# Refining a nanobody against a malyl-CoA lyase

The target is L-malyl-CoA/beta-methylmalyl-CoA lyase (citE1) from Haloarcula marismortui. The site spans helices, loops and strands, mixing aromatic and aliphatic side chains with polar and charged ones.

Target sequence: MTRLCRTFQTAPAAIPNDNSAKFLVSGLTSKGFQAPDWLVPDIEDGTAPSMKDEAVDNIIEHIPDHADDFAGDILPRVEWAYDDANARERGIEQVTRLAEAVGEELDGFVFPKVGRLDDVRDAAGVIADAERDAGLPEGTLEMAIILETAPGRSDLREICQYATDSRLSGLVFGPVDYTAELGGRTLDGERPRWDGLLEALSNETSAADIVAIGGPFDQLFHERAGVTYYNAEGYADQVAYEATIGIDGSWSLHPKQTEQANRIHMPTVEEMERDLHKIESFNEAKREGTGAVVVDGQMVDEATYKNFANTVKTVRAIDETHPAQTEAYYDDDLLARARDVELIFG

Starting nanobody (VHH): QVQLVESGGGMVQPGGSLRLSCAASGFTFSSYEMSWVRRAPGKGPEWVSYISESGGSTSYADSVKGRFTISRDNAKNTLYLQMNSLKPEDTALYYCARGFTVWYRGTYRYGMDVWGQGTQVTVSS

Structure prediction before any mutation:
């Protein structure tokens, strides 16, 4: 997987504050490990119903001021719902306005509450129409969707298969709306984990070579005697679990969560050393004309080489987008090896 | 490395005043909301005061309103707490805390993620 999305950070595009764009601008200007791979200016659930037009205005006003300095991708979340014609109409207007005004600075859109495959095709059609109307080349704007409805879950495989030749590049899990639609509930403080859904999401997106992103972690703080503490450990546990089952990125509600998720999703120093060693050893043997290569008692062939190459490709993708992060995370020698090694296969 | 270092504590008579300082380093101070929290002997933590990133918005626990003033100097990366008309019940270890706000599900959620070691304030005859 070479599509970089360790973090999917939603930022409300308007809030009830003298500075209504506060969180949008904070997301656009975050530095170091607080800089997300995907920033999602949020018109939908992150913005109050009375402020949707202001949210669009804020995106149009602030994106041009910051896009050249923002290293990641920018994908606003517009309104949508498979079963609500008024939400769909507002979403179409939002995509149309944003593509026309700032489409050259955006990388795509996120559609919430999608239904079956036909609804996903409809959303893609909205983007295609907006590109044409704005004079953008076909395929300029990508699409991510939030898997948070029963019909969407039912068509998960079909939706992922559709992605192989479309603008759909990612699926994001929305646990709150999904739980509500199924009639699920929280008993004795126990929230549903949906591990089976996450495993299916990881499987089907991997088969289609698109990204899977986990749902938000909303147990943000512990409280004791009126004092609230950031729940760093709870978020780290969720991100680590997502990474172990092959989820590509994590939902972040704030740059603090983004920092944790970005770090957890980094290839470790140990993984880098191991995989670089095998690549370098294979390349040396190939240059000397040796027919077979055994490294640490294991035969290295094209298929196993590609696994080691994936680690280097991931680090190069992070390094290209966020060199400050890779330079802070890896020592100079290790990073130089990752930058310079020839990838014969892959 | 993120670090908060409190100073200015000490012993004072009832009715007296103290000014606490908190030196911040290792992060962009002006990007974070800040709080003072105190812990009296044998008690859990108690929130004392809050200040926004710019200093434009402040709030106080009822027990200290009118007596304590929180402020910040973003150019010096320093948070302050001016404590006047001190009472014996103000005796506590006072912590500087870094926090942040999230807008989620129609409300602001605030919480703290980094703490200093605290500075002791003792109010007694």

All structures and outcomes here are predictions, with no measured affinities behind them. Numbering runs sequentially along each chain rather than following an antibody scheme. Each variant mutates the best binder so far, called the reference, and is compared with it.

## 1. S31R/N84D

Neither Ser31 in CDR1 nor framework Asn84 steadily contacts the target, so what happens when both become charged?

The modelled interface is about as good as before, and the reference stays. Arg31 hydrogen-bonds to target Ser26 and Thr29, but these new bonds bring no evident gain here.

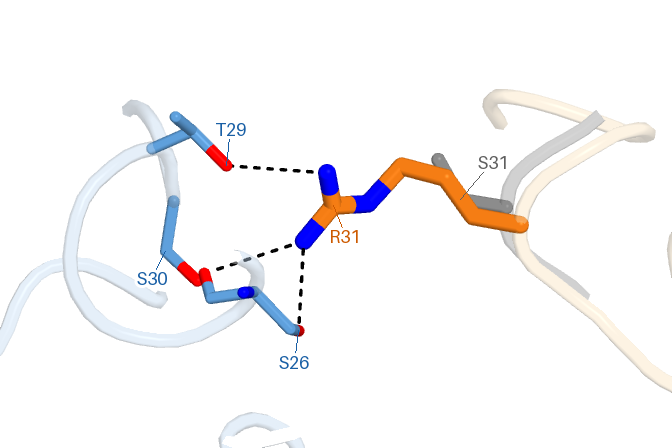
S31R, with the old side chain gray, the new one orange, and target Ser26, Thr29 and Ser30 blue. Only one of the repeated predictions is pictured each time, with dashes for its possible hydrogen bonds; a bond that most other predictions lack is treated as absent in the text.

## 2. S31Q/G99A/W103Y

In CDR3, Trp103 rests against target Pro12, Ile15, Pro16 and Phe23 and hydrogen-bonds to the Gly46 backbone. What follows from shrinking its ring while mutating binder Ser31 and Gly99, which lack steady contacts?

The prediction hardly moves, leaving the reference in place. Gln31 and Ala99 stay unengaged, while Tyr103 covers the same hydrophobic patch without the hydrogen bond, suggesting that this bond is dispensable.

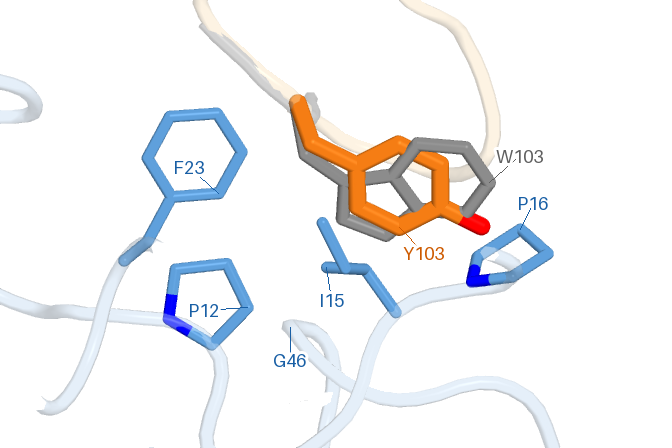
W103Y beside target Pro12, Ile15, Pro16, Phe23 and Gly46.

## 3. T101Y/W103Y

Thr101 in CDR3 only grazes target Phe23 and His254. How does tyrosine fare there, together with tyrosine replacing Trp103 on the hydrophobic patch?

The modelled interface deteriorates, and the pair is dropped. Tyr103 holds the patch, and Tyr101 still only grazes its neighbours. Since variant 2 tolerates W103Y, bulk at 101 is the likelier cause, though the contacts do not explain the loss.

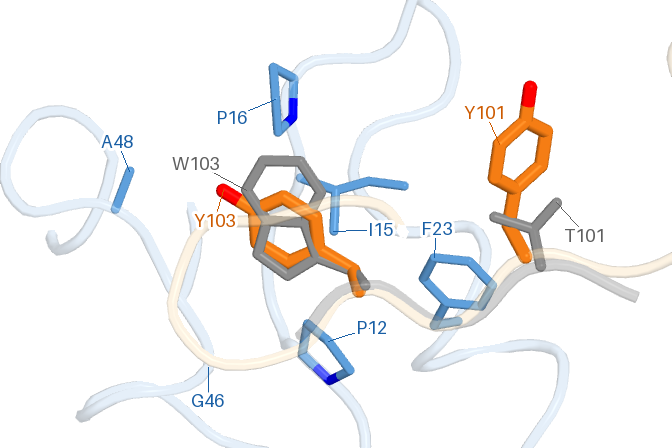
T101Y/W103Y with target Pro12, Ile15, Pro16 and Phe23.

## 4. S59Y/E89D/W103Y

What if the same swap on the hydrophobic patch accompanies mutations of CDR2 Ser59 and framework Glu89, neither in steady contact?

Predicted binding stays about level, so the starting design remains the reference. Tyr59 and Asp89 find no partners, and Tyr103 again appears an adequate substitute for tryptophan.

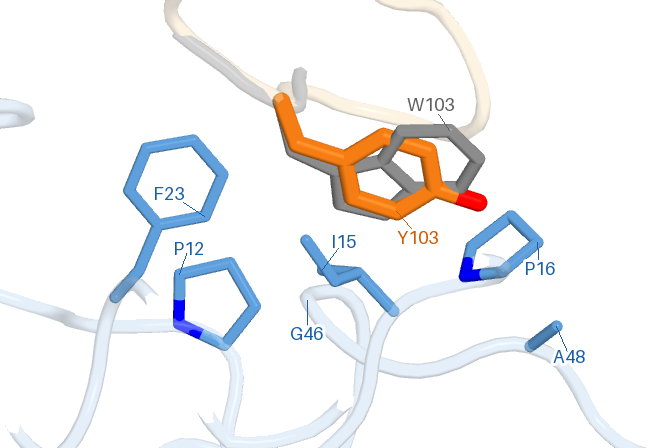
W103Y among target Pro12, Ile15, Pro16, Phe23, Gly46 and Ala48.

## 5. K43E/P45R

In the framework, Lys43 has no steady contact, while Pro45 leans on target Val227. What comes of reversing the first residue's charge and making the second arginine?

The modelled interface improves slightly, and this becomes the reference. Glu43 stays unengaged, and Arg45 merely brushes target Ala225, Val227 and Tyr229, so the contacts offer no clear explanation.

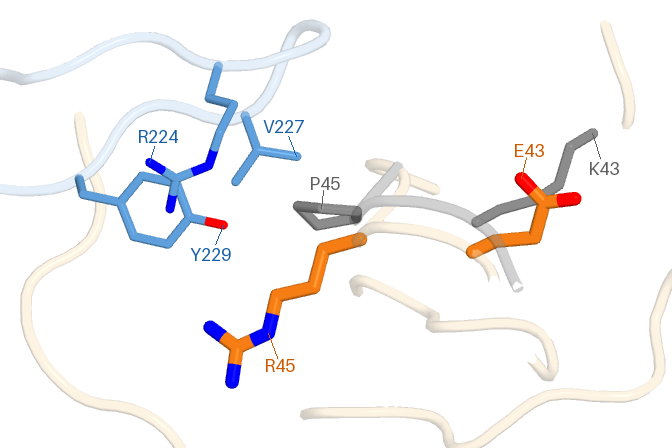
K43E/P45R near target Arg224, Val227 and Tyr229.

## 6. Y32E/F100Y

Tyr32 in CDR1 lightly touches target Gln34, and Phe100 in CDR3 nestles against target Phe221, Tyr230, His254 and Lys256. How does the site receive an acid at 32 and a hydroxyl at 100?

The pair is expected to hurt greatly and is discarded. Glu32 forms a salt bridge with target Lys256 and Tyr100 keeps the same neighbours, but binder Asp113 loses its packing against target Tyr230. Taking the new polar groups out of water may cost more than the bridge repays, though either mutation could be responsible.

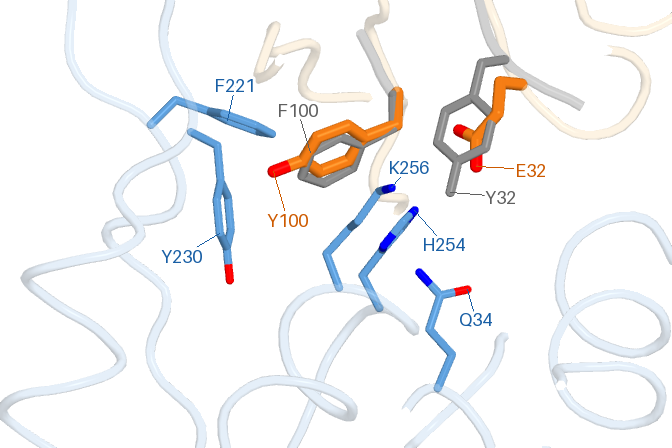
Y32E/F100Y with target Gln34, Phe221, Tyr230, His254 and Lys256.

## 7. Y32W/W103Y

Binder Tyr32 skims target Gln34, and binder Trp103 occupies the hydrophobic patch. What if they trade ring types?

The modelled interface improves, and both mutations enter the reference. Trp32 lies against target His254, while Tyr103 retains the patch. Because W103Y brings no gain in earlier combinations, the longer reach of tryptophan at 32 is a plausible, though not isolated, cause.

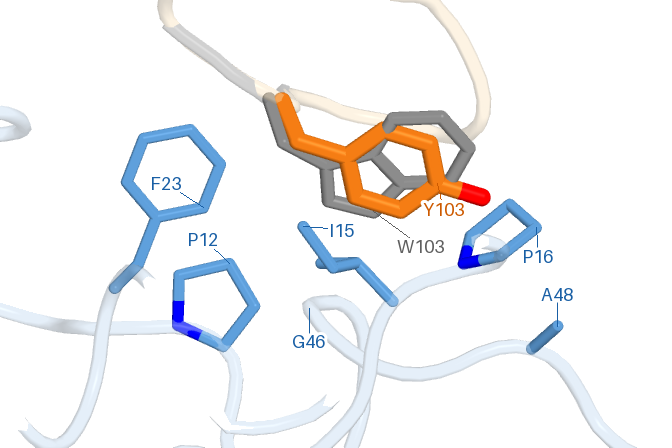
W103Y against target Pro12, Ile15, Pro16 and Phe23.

## 8. R109K

Arg109 in CDR3 hydrogen-bonds to the backbone of target Asp218 and lies along Leu220 and Phe221. How does lysine compare?

The modelled interface is essentially unchanged in quality, and the reference keeps arginine. Lys109 retains only the Phe221 contact, suggesting that the others add little. Binder Trp32 also slips off target His254, which cautions against crediting that contact alone for the preceding gain.

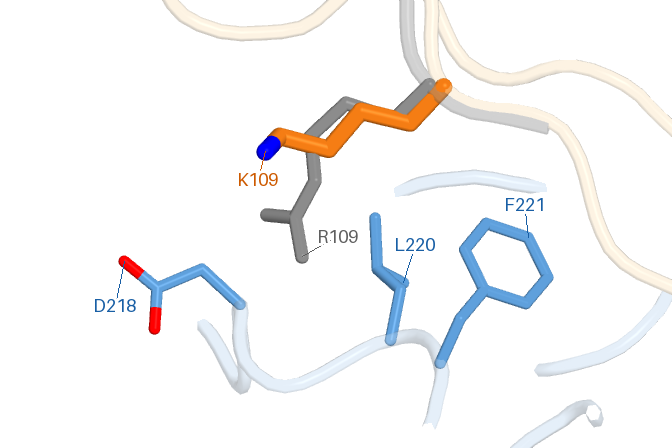
R109K beside target Asp218, Leu220 and Phe221.

## 9. W32H

Binder Trp32 rests on target His254. What does a smaller, more polar ring do there?

This mutation is expected to hurt, so tryptophan stays. His32 makes no steady contact, and other contacts are gained and lost across the interface. As a single mutation, it shows that position 32 matters to the prediction, probably through the broad packing surface that tryptophan offers.

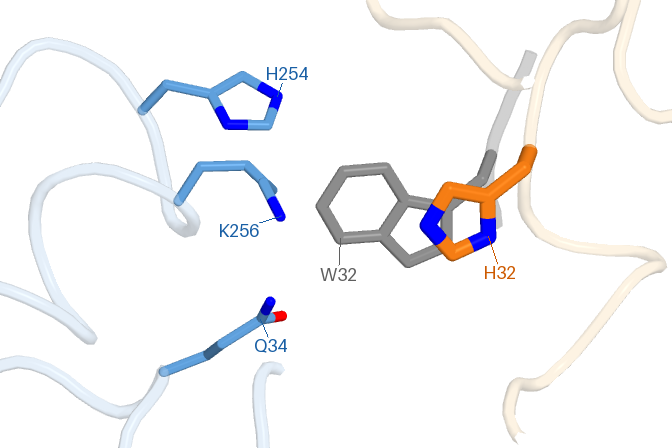
W32H with target Gln34, His254 and Lys256.

## 10. A75V

Framework Ala75 has no steady contact with the target. Does a branched side chain alter anything?

Predicted binding is much the same, and the reference stands. Val75 is presumably too distant from the target to contribute.

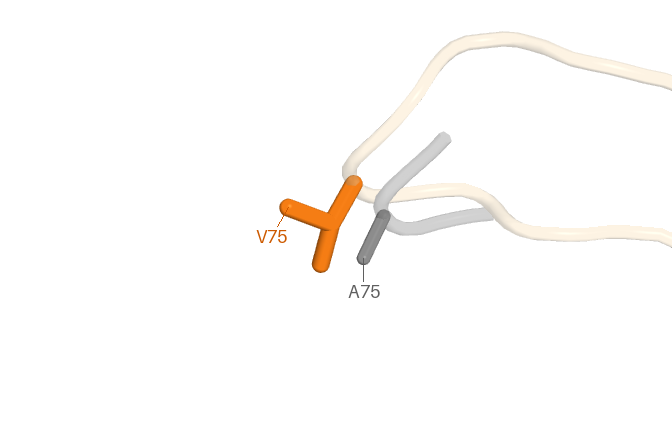
A75V, with no target residue close enough to draw.

## 11. S71A/R109K

Framework Ser71 is unengaged, while Arg109 touches target Asp218, Leu220 and Phe221. What results from mutating them together?

The modelled interface holds about level, and neither mutation is kept. Ala71 makes no steady contact, and Lys109 again keeps only Phe221, suggesting that either long, positive side chain serves.

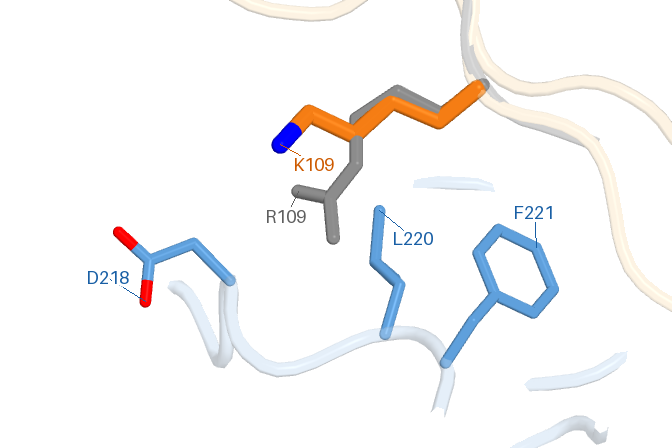
R109K near target Asp218, Leu220 and Phe221.

## 12. V5Q/S31R/S71A

Framework Val5 and Ser71 and CDR1 Ser31 all lack steady contacts. How does replacing all three play out?

The combination is expected to help slightly and becomes the reference. Only Arg31 reaches the target, hydrogen-bonding to Ser26, including its backbone, and to Thr29 and Ser30. Arginine's many donors suit these hydroxyl-bearing residues. Yet S31R gives no gain in variant 1, so the added Ser30 bond or the different accompanying mutations may matter.

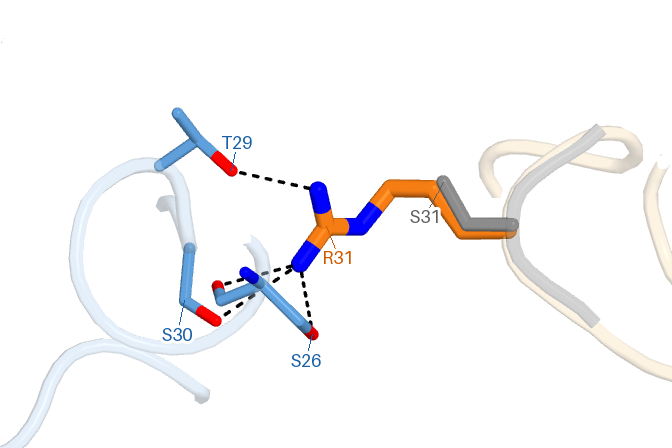
S31R beside target Ser26, Thr29 and Ser30.

## 13. R31Q/G111L

Binder Arg31 bonds to that polar cluster, and Gly111 in CDR3 just brushes target Phe221 and Thr228. What do glutamine and leucine bring to these positions?

The modelled interface deteriorates sharply, and the reference is retained. Gln31 loses the hydrogen bonds. Leu111 presses against target Phe221 and Tyr230, while binder Phe100, Val102 and Tyr103 lose contact with target Phe221, Leu220 and Ile15, respectively. Leucine may crowd CDR3, but its effect cannot be separated from losing arginine.

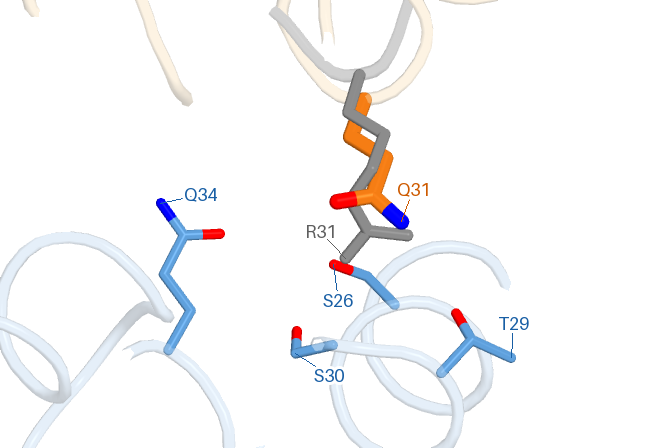
R31Q with target Ser26, Thr29, Ser30 and Gln34.

## 14. R98E/G111H/M112Y

In CDR3, Arg98 sits near the like-charged target Lys256, Gly111 skims target Phe221 and Thr228, and Met112 pairs backbone to backbone with target Thr228 and Tyr230. What is the effect of a charge reversal and two new rings?

Together they are expected to hurt and are not adopted. The binder shifts on the target. His111 engages Phe221 and Thr228, but Glu98 finds no salt bridge and Tyr112 loses the backbone pairing. Binder Arg31 trades its bonds to target Ser26 and Thr29 for Gln34 and Glu259. The added bulk may pry CDR3 from the target strand, though no single mutation is isolated.

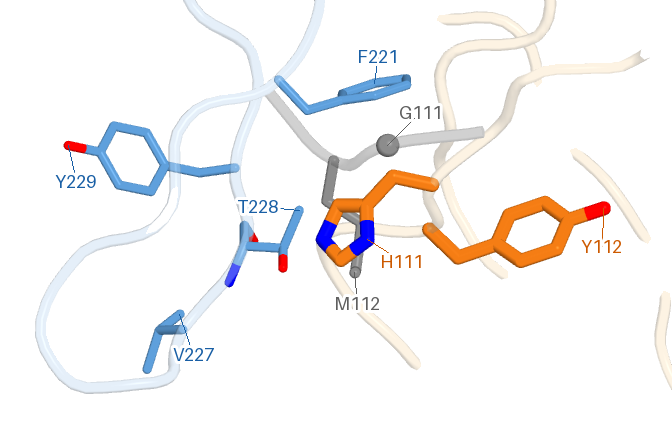
G111H/M112Y beside target Phe221, Val227, Thr228 and Tyr229.

## What the predictions favor

The best design is variant 12, carrying V5Q/S31R/Y32W/K43E/P45R/S71A/W103Y. Its modelled interface is far better than the starting one and is predicted with confidence.

Final sequence: QVQLQESGGGMVQPGGSLRLSCAASGFTFSRWEMSWVRRAPGEGREWVSYISESGGSTSYADSVKGRFTIARDNAKNTLYLQMNSLKPEDTALYYCARGFTVYYRGTYRYGMDVWGQGTQVTVSS

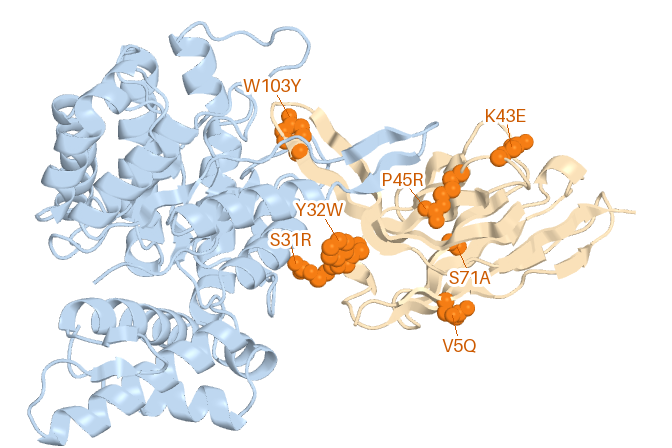
The final complex, with the target pale blue, the binder pale orange, and side chains that differ from the start as orange spheres.

The predictions favor an aromatic CDR3. Binder Phe100 sits among target Phe221, Tyr230, His254 and Lys256, while tyrosine or tryptophan at 103 joins Tyr108 on the patch around target Ile15 and Pro16. Binder Met112 supplies backbone pairing, and framework Trp115 covers target Val227 and Tyr229. Binder Glu53, Arg105 and Asp113 form salt bridges with target Lys22, Asp45 and Lys256, respectively, though no variant tests them.

In CDR1, the models prefer tryptophan at 32 and, more tentatively, arginine at 31. Position 109 accepts arginine or lysine. The predictions disfavor histidine at 32, as well as combinations that pair an acid at 32 with tyrosine at 100 or add bulk at 101, 111 or 112.